# Reading a Nanobody Interface on a DNA Ligase BRCT Domain

The surface covered here is a patch of helix, loop and a little strand, mostly toward the C-terminal end of the BRCT domain of Campylobacter curvus DNA ligase. The binder is a nanobody of 112 residues. Every structure and binding effect described is inferred by computation, not measured.

Target sequence: ITQNAFSGKSVVITGTLSRPRDEIKAELEGYGAKVVGSVSKKTDFVLAGSNAGSKLQKAVELGVRVIDEGEFERLKLEI

Starting nanobody: EVQLVESGGGLVQAGGSLRLSCVASGINVSTNLMAWYRQPPGNERDWVATIWGDYIDYADSVKGRFTVSRDNAKNTLYLQMNSLEPEDTATYYCWDNRNQIWGQGTLVTVSS

Predicted starting complex, target first:
Amino acid sequence: ITQNAFSGKSVVITGTLSRPRDEIKAELEGYGAKVVGSVSKKTDFVLAGSNAGSKLQKAVELGVRVIDEGEFERLKLEI
Amino acid sequence: EVQLVESGGGLVQAGGSLRLSCVASGINVSTNLMAWYRQPPGNERDWVATIWGDYIDYADSVKGRFTVSRDNAKNTLYLQMNSLEPEDTATYYCWDNRNQIWGQGTLVTVSS
């Protein structure tokens, strides 16, 4: 079935993205990700758009991987 | 392979300055989210500074004293540390967020 960069992953979305946040969330959930509201040490990715604020800062402080929309699109191509 | 090598640490008197370097291989410091952390003896690793494209941010404890920068031609990240205090004593680590890779660290000791 699905082996992809997002399956089983915990993801936080922050900042302003090129598409509505709800669309991005639904897409991630369709790939098997769990979209959560807070960054923790258990978070696998933070998807950061422009003007990402405290959640980006928290991700860096906790050592959580941060990707931008370009990287998100690139990872989708690997599905 | 991705590799980060820190250097420039040493013993310095309070009030002094040091510049740390992080030479990167296998990644592009100009595009990746890069950061400096430090680990004081016997303590947890603390975030110090971040650079990602034009985005730069600092921990409150170092604002105004530390400056992060990079030289894209040398694929090298720098941390300029001024007005050093004994509480800045730590092993300093360079970090590449994309690959989740740390360097080996460089020790900075600030004596009073």

Numbering runs sequentially along each chain, not by an antibody scheme. Each trial changes binder residues in the current lead, initially the starting nanobody, and is compared with that lead.

## Trial 1

Does changing tryptophan 95 to tyrosine and arginine 98 to tyrosine, both in CDR3, improve complementarity with the target?

Result: Yes, predicted binding improves, making this the current lead. Arg98 forms a salt bridge with target Glu71 but sits near the like-charged target Arg74. Tyr98 hydrogen-bonds to both, lies against target Ile67 and adds a backbone hydrogen bond to target Arg65. The smaller Tyr95 loses contact with target Val60 and only grazes Gly63. Relieved repulsion may help, though neither change is tested alone.

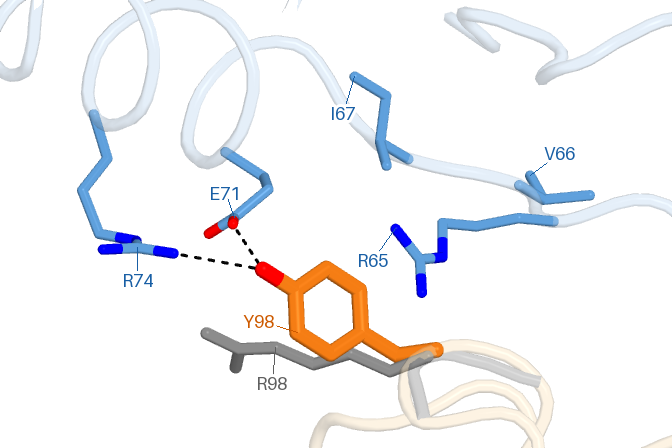
Arginine 98 to tyrosine near target Arg65, Ile67, Glu71 and Arg74, with the old side chain gray, the new one orange and target residues blue. The close-ups each come from a single predicted structure, whose polar contacts are dashed; the description keeps to bonds found in a majority of the models.

## Trial 2

Suppose tyrosine 55 to valine in CDR2 and asparagine 97 to tyrosine in CDR3 were present. Would this nanobody become a poorer binder?

Result: Yes, a far poorer one is predicted, with no reliable placement on the target. In the lead, Tyr55 rests on target Leu56, and Asn97 hydrogen-bonds to the backbone of target Val64 and Val66. A bulky ring probably cannot reproduce those bonds.

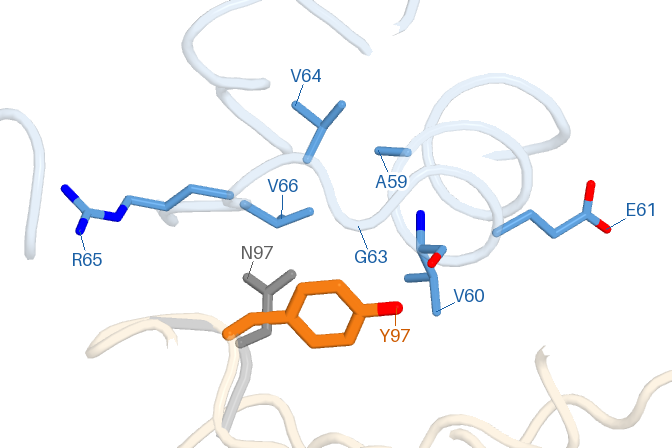
Asparagine 97 to tyrosine, with the variant overlaid on the earlier pose, near target Val60, Val64, Arg65 and Val66.

## Trial 3

Would changing asparagine 32 to tyrosine and leucine 33 to methionine, both in CDR1, strengthen the binder's grip?

Result: Yes, modelled binding strengthens, and this becomes the current lead. Neither residue at 32 touches the target steadily, and Met33 meets target Val60 and Val66 just as leucine does. Binder Thr50 and Trp52 even lose some contact, so the contacts leave the gain unexplained.

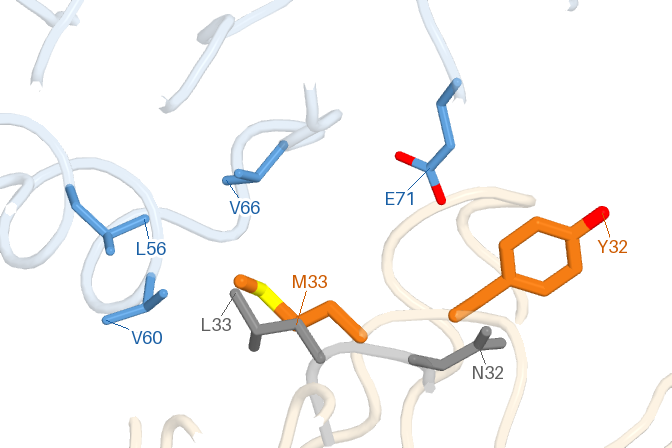
Leucine 33 to methionine and asparagine 32 to tyrosine, with target Leu56, Val60, Val66 and Glu71.

## Trial 4

Is this binder improved by changing threonine 50 to valine in CDR2 and tyrosine 98 to glutamine?

Result: It appears not; predicted binding worsens. Val50 sits more firmly against target Val60. Gln98 hydrogen-bonds to target Glu71 but lacks the ring's packing against Arg65 and Ile67, a plausible cost. Binder Tyr95 also loses a hydrogen bond to the backbone of target Gly63.

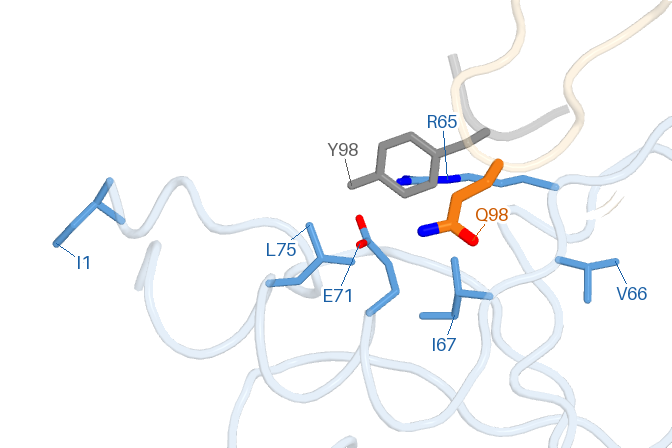
Tyrosine 98 to glutamine near target Arg65, Ile67 and Glu71.

## Trial 5

Does changing methionine 33 to leucine and tyrosine 98 to arginine improve the fit?

Result: No, computed binding worsens. Leu33 keeps the same partners. Arg98 regains its salt bridge with target Glu71, but leaves Ile67 and brings positive charge near target Arg65 and Arg74, which may offset the attraction.

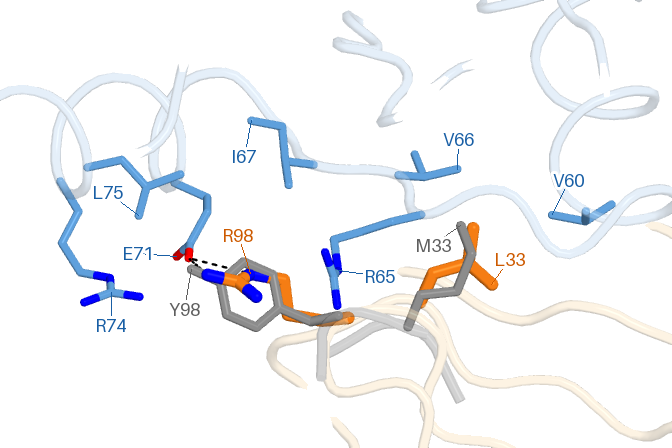
Tyrosine 98 to arginine and methionine 33 to leucine, with target Val60, Arg65, Glu71 and Arg74.

## Trial 6

Suppose tyrosine 55 to methionine and tyrosine 98 to isoleucine were present. Would binding suffer?

Result: Yes, predicted binding is far poorer, and the complex cannot be modelled with confidence. The changes remove one ring from target Leu56 and another from target Arg65, Ile67 and Glu71. Branched isoleucine may cover that second patch poorly.

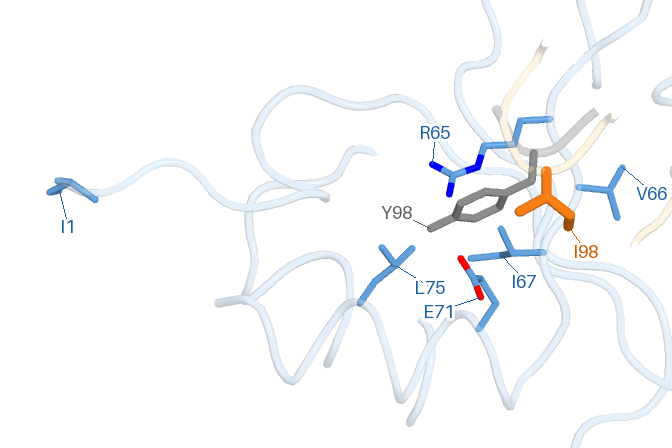
Tyrosine 98 to isoleucine near target Arg65, Ile67 and Glu71.

## Trial 7

Would changing tyrosine 32 to valine and tyrosine 98 to proline tighten the grip?

Result: No, the modelled grip weakens greatly. Position 32 still makes no steady contact. Pro98 keeps only the backbone hydrogen bond to target Arg65, suggesting that this bond is not enough. Binder Tyr37 and Tyr95 also lose hydrogen bonds to the target's backbone.

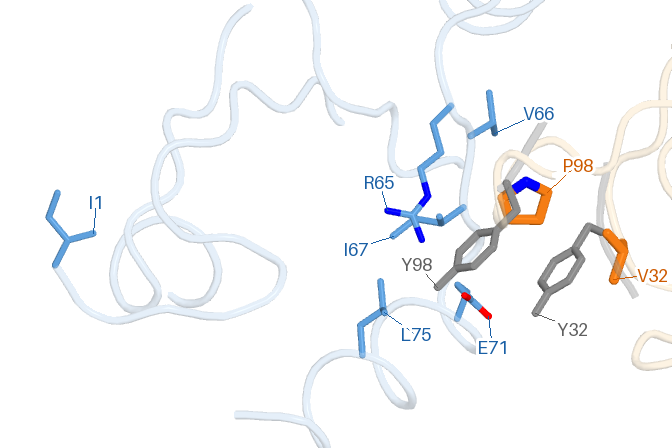
Tyrosine 98 to proline and tyrosine 32 to valine, with target Arg65, Ile67 and Glu71.

## Trial 8

Is this binder improved by changing tyrosine 32 to phenylalanine and threonine 50 to asparagine?

Result: It appears not; predicted binding is about the same, and the lead stands. Phe32 likewise has no steady target partner. Asn50 meets target Val60 more fully than threonine does, but a polar amide probably gains little from a nonpolar neighbour.

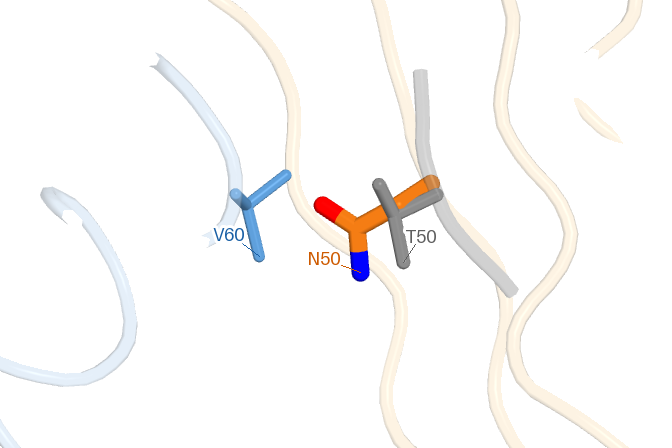
Threonine 50 to asparagine beside target Val60.

## Trial 9

Does changing threonine 50 to phenylalanine and tyrosine 95 to phenylalanine improve complementarity?

Result: Yes, computed binding improves, and both changes enter the current lead. Phe50 rests against target Val60, which threonine only brushes. Phe95 stays against target Gly63 but has no hydroxyl to bond with its backbone. Added hydrophobic burial may outweigh that loss, though the credit cannot be divided.

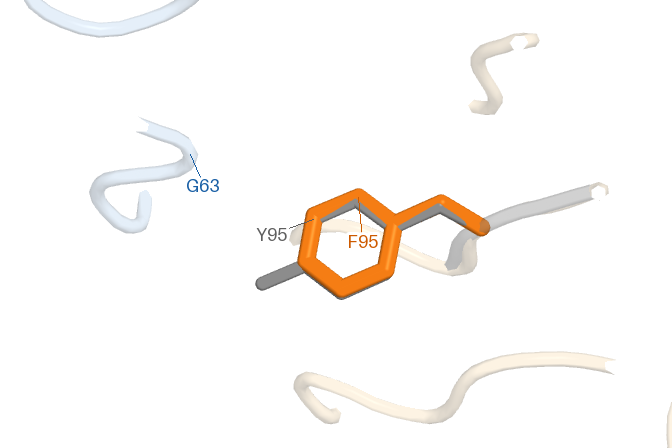
Tyrosine 95 to phenylalanine beside target Gly63.

## Trial 10

Suppose tryptophan 52 to phenylalanine and aspartate 57 to asparagine, both in CDR2, were present. Would this be a poorer binder?

Result: Yes, a much poorer one is predicted. Phe52 keeps target Val66, Ile67 and Asp68 but no longer reaches Ala48. Binder Asn57 hydrogen-bonds to target Gln57, which aspartate hardly meets. The smaller ring may matter, but these modest differences do not fully explain the drop.

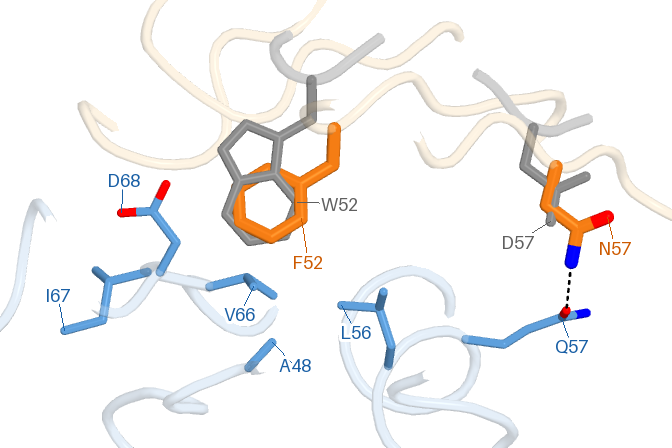
Tryptophan 52 to phenylalanine and aspartate 57 to asparagine, with target Ala48, Gln57, Val66 and Asp68.

## Trial 11

Would changing methionine 33 to phenylalanine and tyrosine 98 to asparagine strengthen the hold?

Result: No, predicted binding weakens sharply. Phe33 adds target Leu56 to its partners. Asn98, probably too short to span the site, loses tyrosine's packing and its hydrogen bond to target Glu71. Binder Gln100 also loses its bond to the backbone of target Gly63.

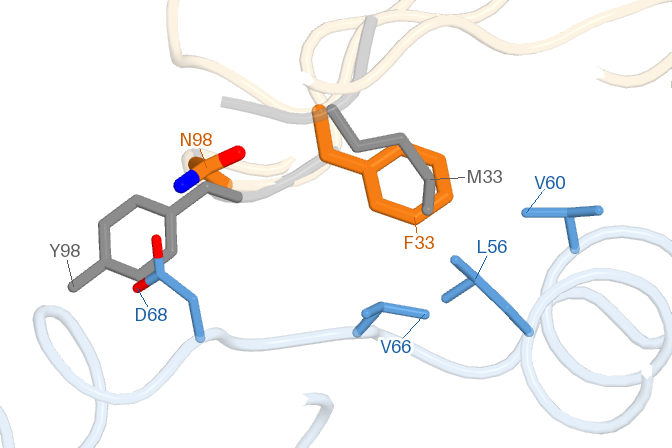
Tyrosine 98 to asparagine and methionine 33 to phenylalanine, with the old binder overlaid on the new pose, near target Leu56, Val60, Val66 and Asp68.

## Trial 12

Is this binder improved by changing phenylalanine 95 to leucine and tyrosine 98 to arginine?

Result: It appears not; modelled binding worsens. Leu95 has no steady contact with target Gly63. Arg98 pairs with target Glu71 but gives up Arg65 and Ile67. Either loss could contribute.

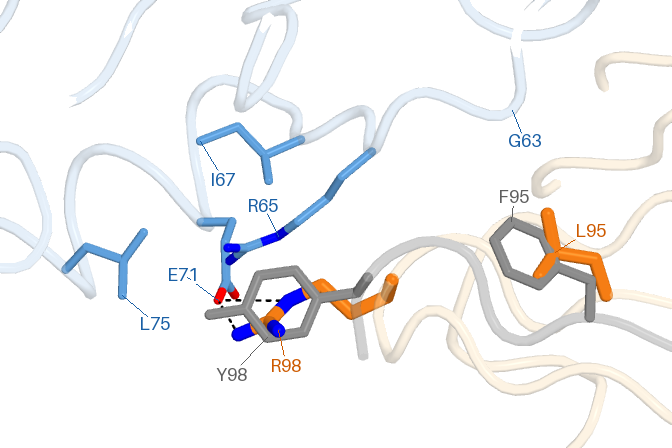
Tyrosine 98 to arginine and phenylalanine 95 to leucine, with target Gly63, Arg65, Ile67 and Glu71.

## Trial 13

Does changing phenylalanine 95 to tryptophan and tyrosine 98 to arginine improve the interface?

Result: No, computed binding is far worse. Trp95 keeps contact with target Gly63, while Arg98 trades tyrosine's packing for a salt bridge to target Glu71, close to positive Arg74. Only position 95 differs from trial 12, suggesting that tryptophan suits this setting less than leucine.

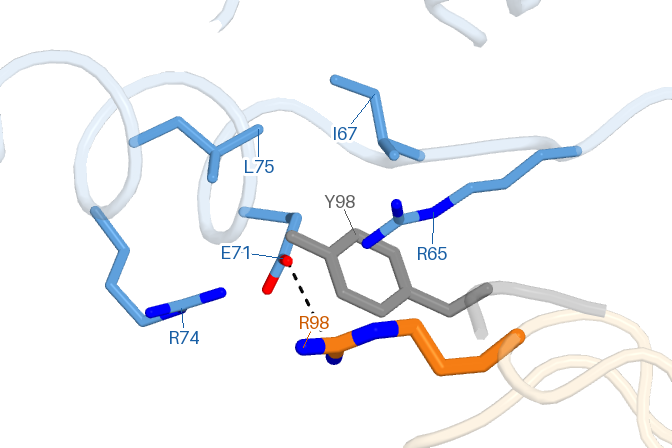
Tyrosine 98 to arginine near target Arg65, Ile67, Glu71 and Arg74.

## Trial 14

Suppose asparagine 97 to methionine and tyrosine 98 to asparagine were present. Would binding be poorer?

Result: Yes, far poorer in the prediction, and the binder shifts position. Met97 touches target Val60 and Val66 without asparagine's hydrogen bonds to the backbone. Asn98 abandons tyrosine's partners and bonds to target Asp68. The original pair probably anchors CDR3.

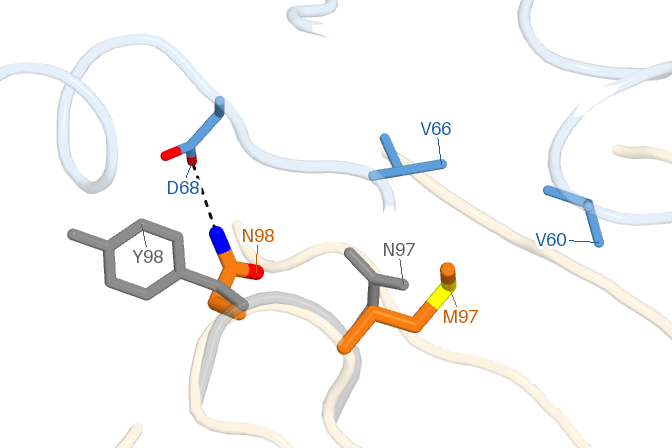
Tyrosine 98 to asparagine and asparagine 97 to methionine, with the old binder overlaid on the new pose, near target Val60, Val66 and Asp68.

## Trial 15

Would changing asparagine 97 to histidine and tyrosine 98 to leucine strengthen the grip?

Result: No, the predicted grip is much weaker, and no trustworthy pose emerges. Histidine may lack asparagine's geometry for bonding to the backbone of target Val64 and Val66, and leucine cannot hydrogen-bond to target Glu71.

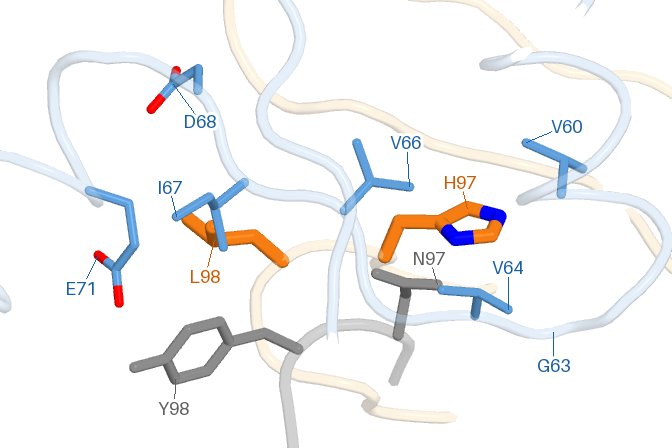
Tyrosine 98 to leucine and asparagine 97 to histidine, with target Val64, Val66, Ile67 and Glu71.

## Trial 16

Is this binder improved by changing tryptophan 52 to lysine and tyrosine 55 to methionine?

Result: It appears not; computed binding stays roughly level, and the lead is kept. Lys52 gives up target Ala48, Val66 and Ile67 but forms salt bridges with Asp68 and Glu71. Met55 only skims target Leu56, and binder Tyr98 loses its hydrogen bond to Glu71. Charge pairing may repay these losses. Since Met55 is tolerated here, Ile98 is the likelier problem in trial 6.

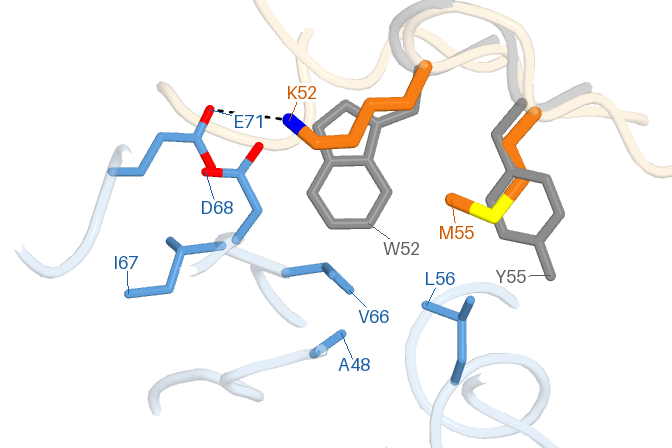
Tryptophan 52 to lysine and tyrosine 55 to methionine, with target Leu56, Val66, Asp68 and Glu71.

## Trial 17

Does changing asparagine 97 to threonine and tyrosine 98 to phenylalanine improve complementarity?

Result: No, predicted binding is far worse, with the binder's placement uncertain. Threonine lacks the amide that bonds to the target's backbone, and phenylalanine lacks the hydroxyl for target Glu71. Either could be responsible.

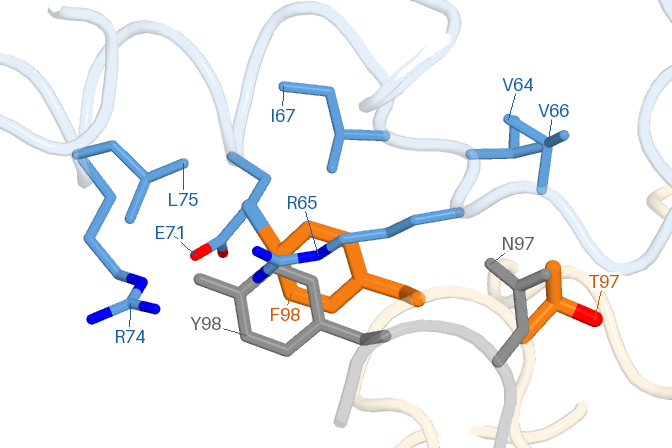
Tyrosine 98 to phenylalanine and asparagine 97 to threonine, with target Val64, Arg65, Val66 and Glu71.

## What this target wants

The best design comes from trial 9 and carries Tyr32, Met33, Phe50, Phe95 and Tyr98. Its interface is modelled with confidence, and its predicted binding is far better than that of the starting nanobody.

Final sequence: EVQLVESGGGLVQAGGSLRLSCVASGINVSTYMMAWYRQPPGNERDWVAFIWGDYIDYADSVKGRFTVSRDNAKNTLYLQMNSLEPEDTATYYCFDNYNQIWGQGTLVTVSS

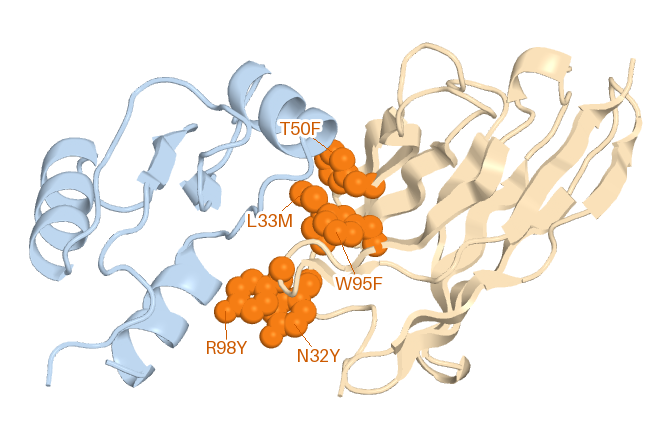
The whole final complex, with the target pale blue, the binder pale orange and side chains that differ from the start as orange spheres.

The predictions favor nonpolar cover for target Val60 and Val66, supplied by binder Met33, Trp47, Phe50 and Trp52, with binder Tyr55 on target Leu56 and Phe95 on target Gly63. They also favor hydrogen bonds to the target's exposed backbone from binder Tyr37, Gln100 and Asn97. At binder position 98 they favor tyrosine, whose ring lies along target Arg65 and Ile67 while its hydroxyl reaches Glu71.

Every variant that replaces Asn97 or Tyr98 fares worse, although each carries a second change. The predictions therefore argue against disturbing that pair, including placing positive charge at 98 near the target's arginines. They also disfavor Phe52 paired with Asn57, whereas lysine at 52, facing the target's acidic residues, appears tolerable.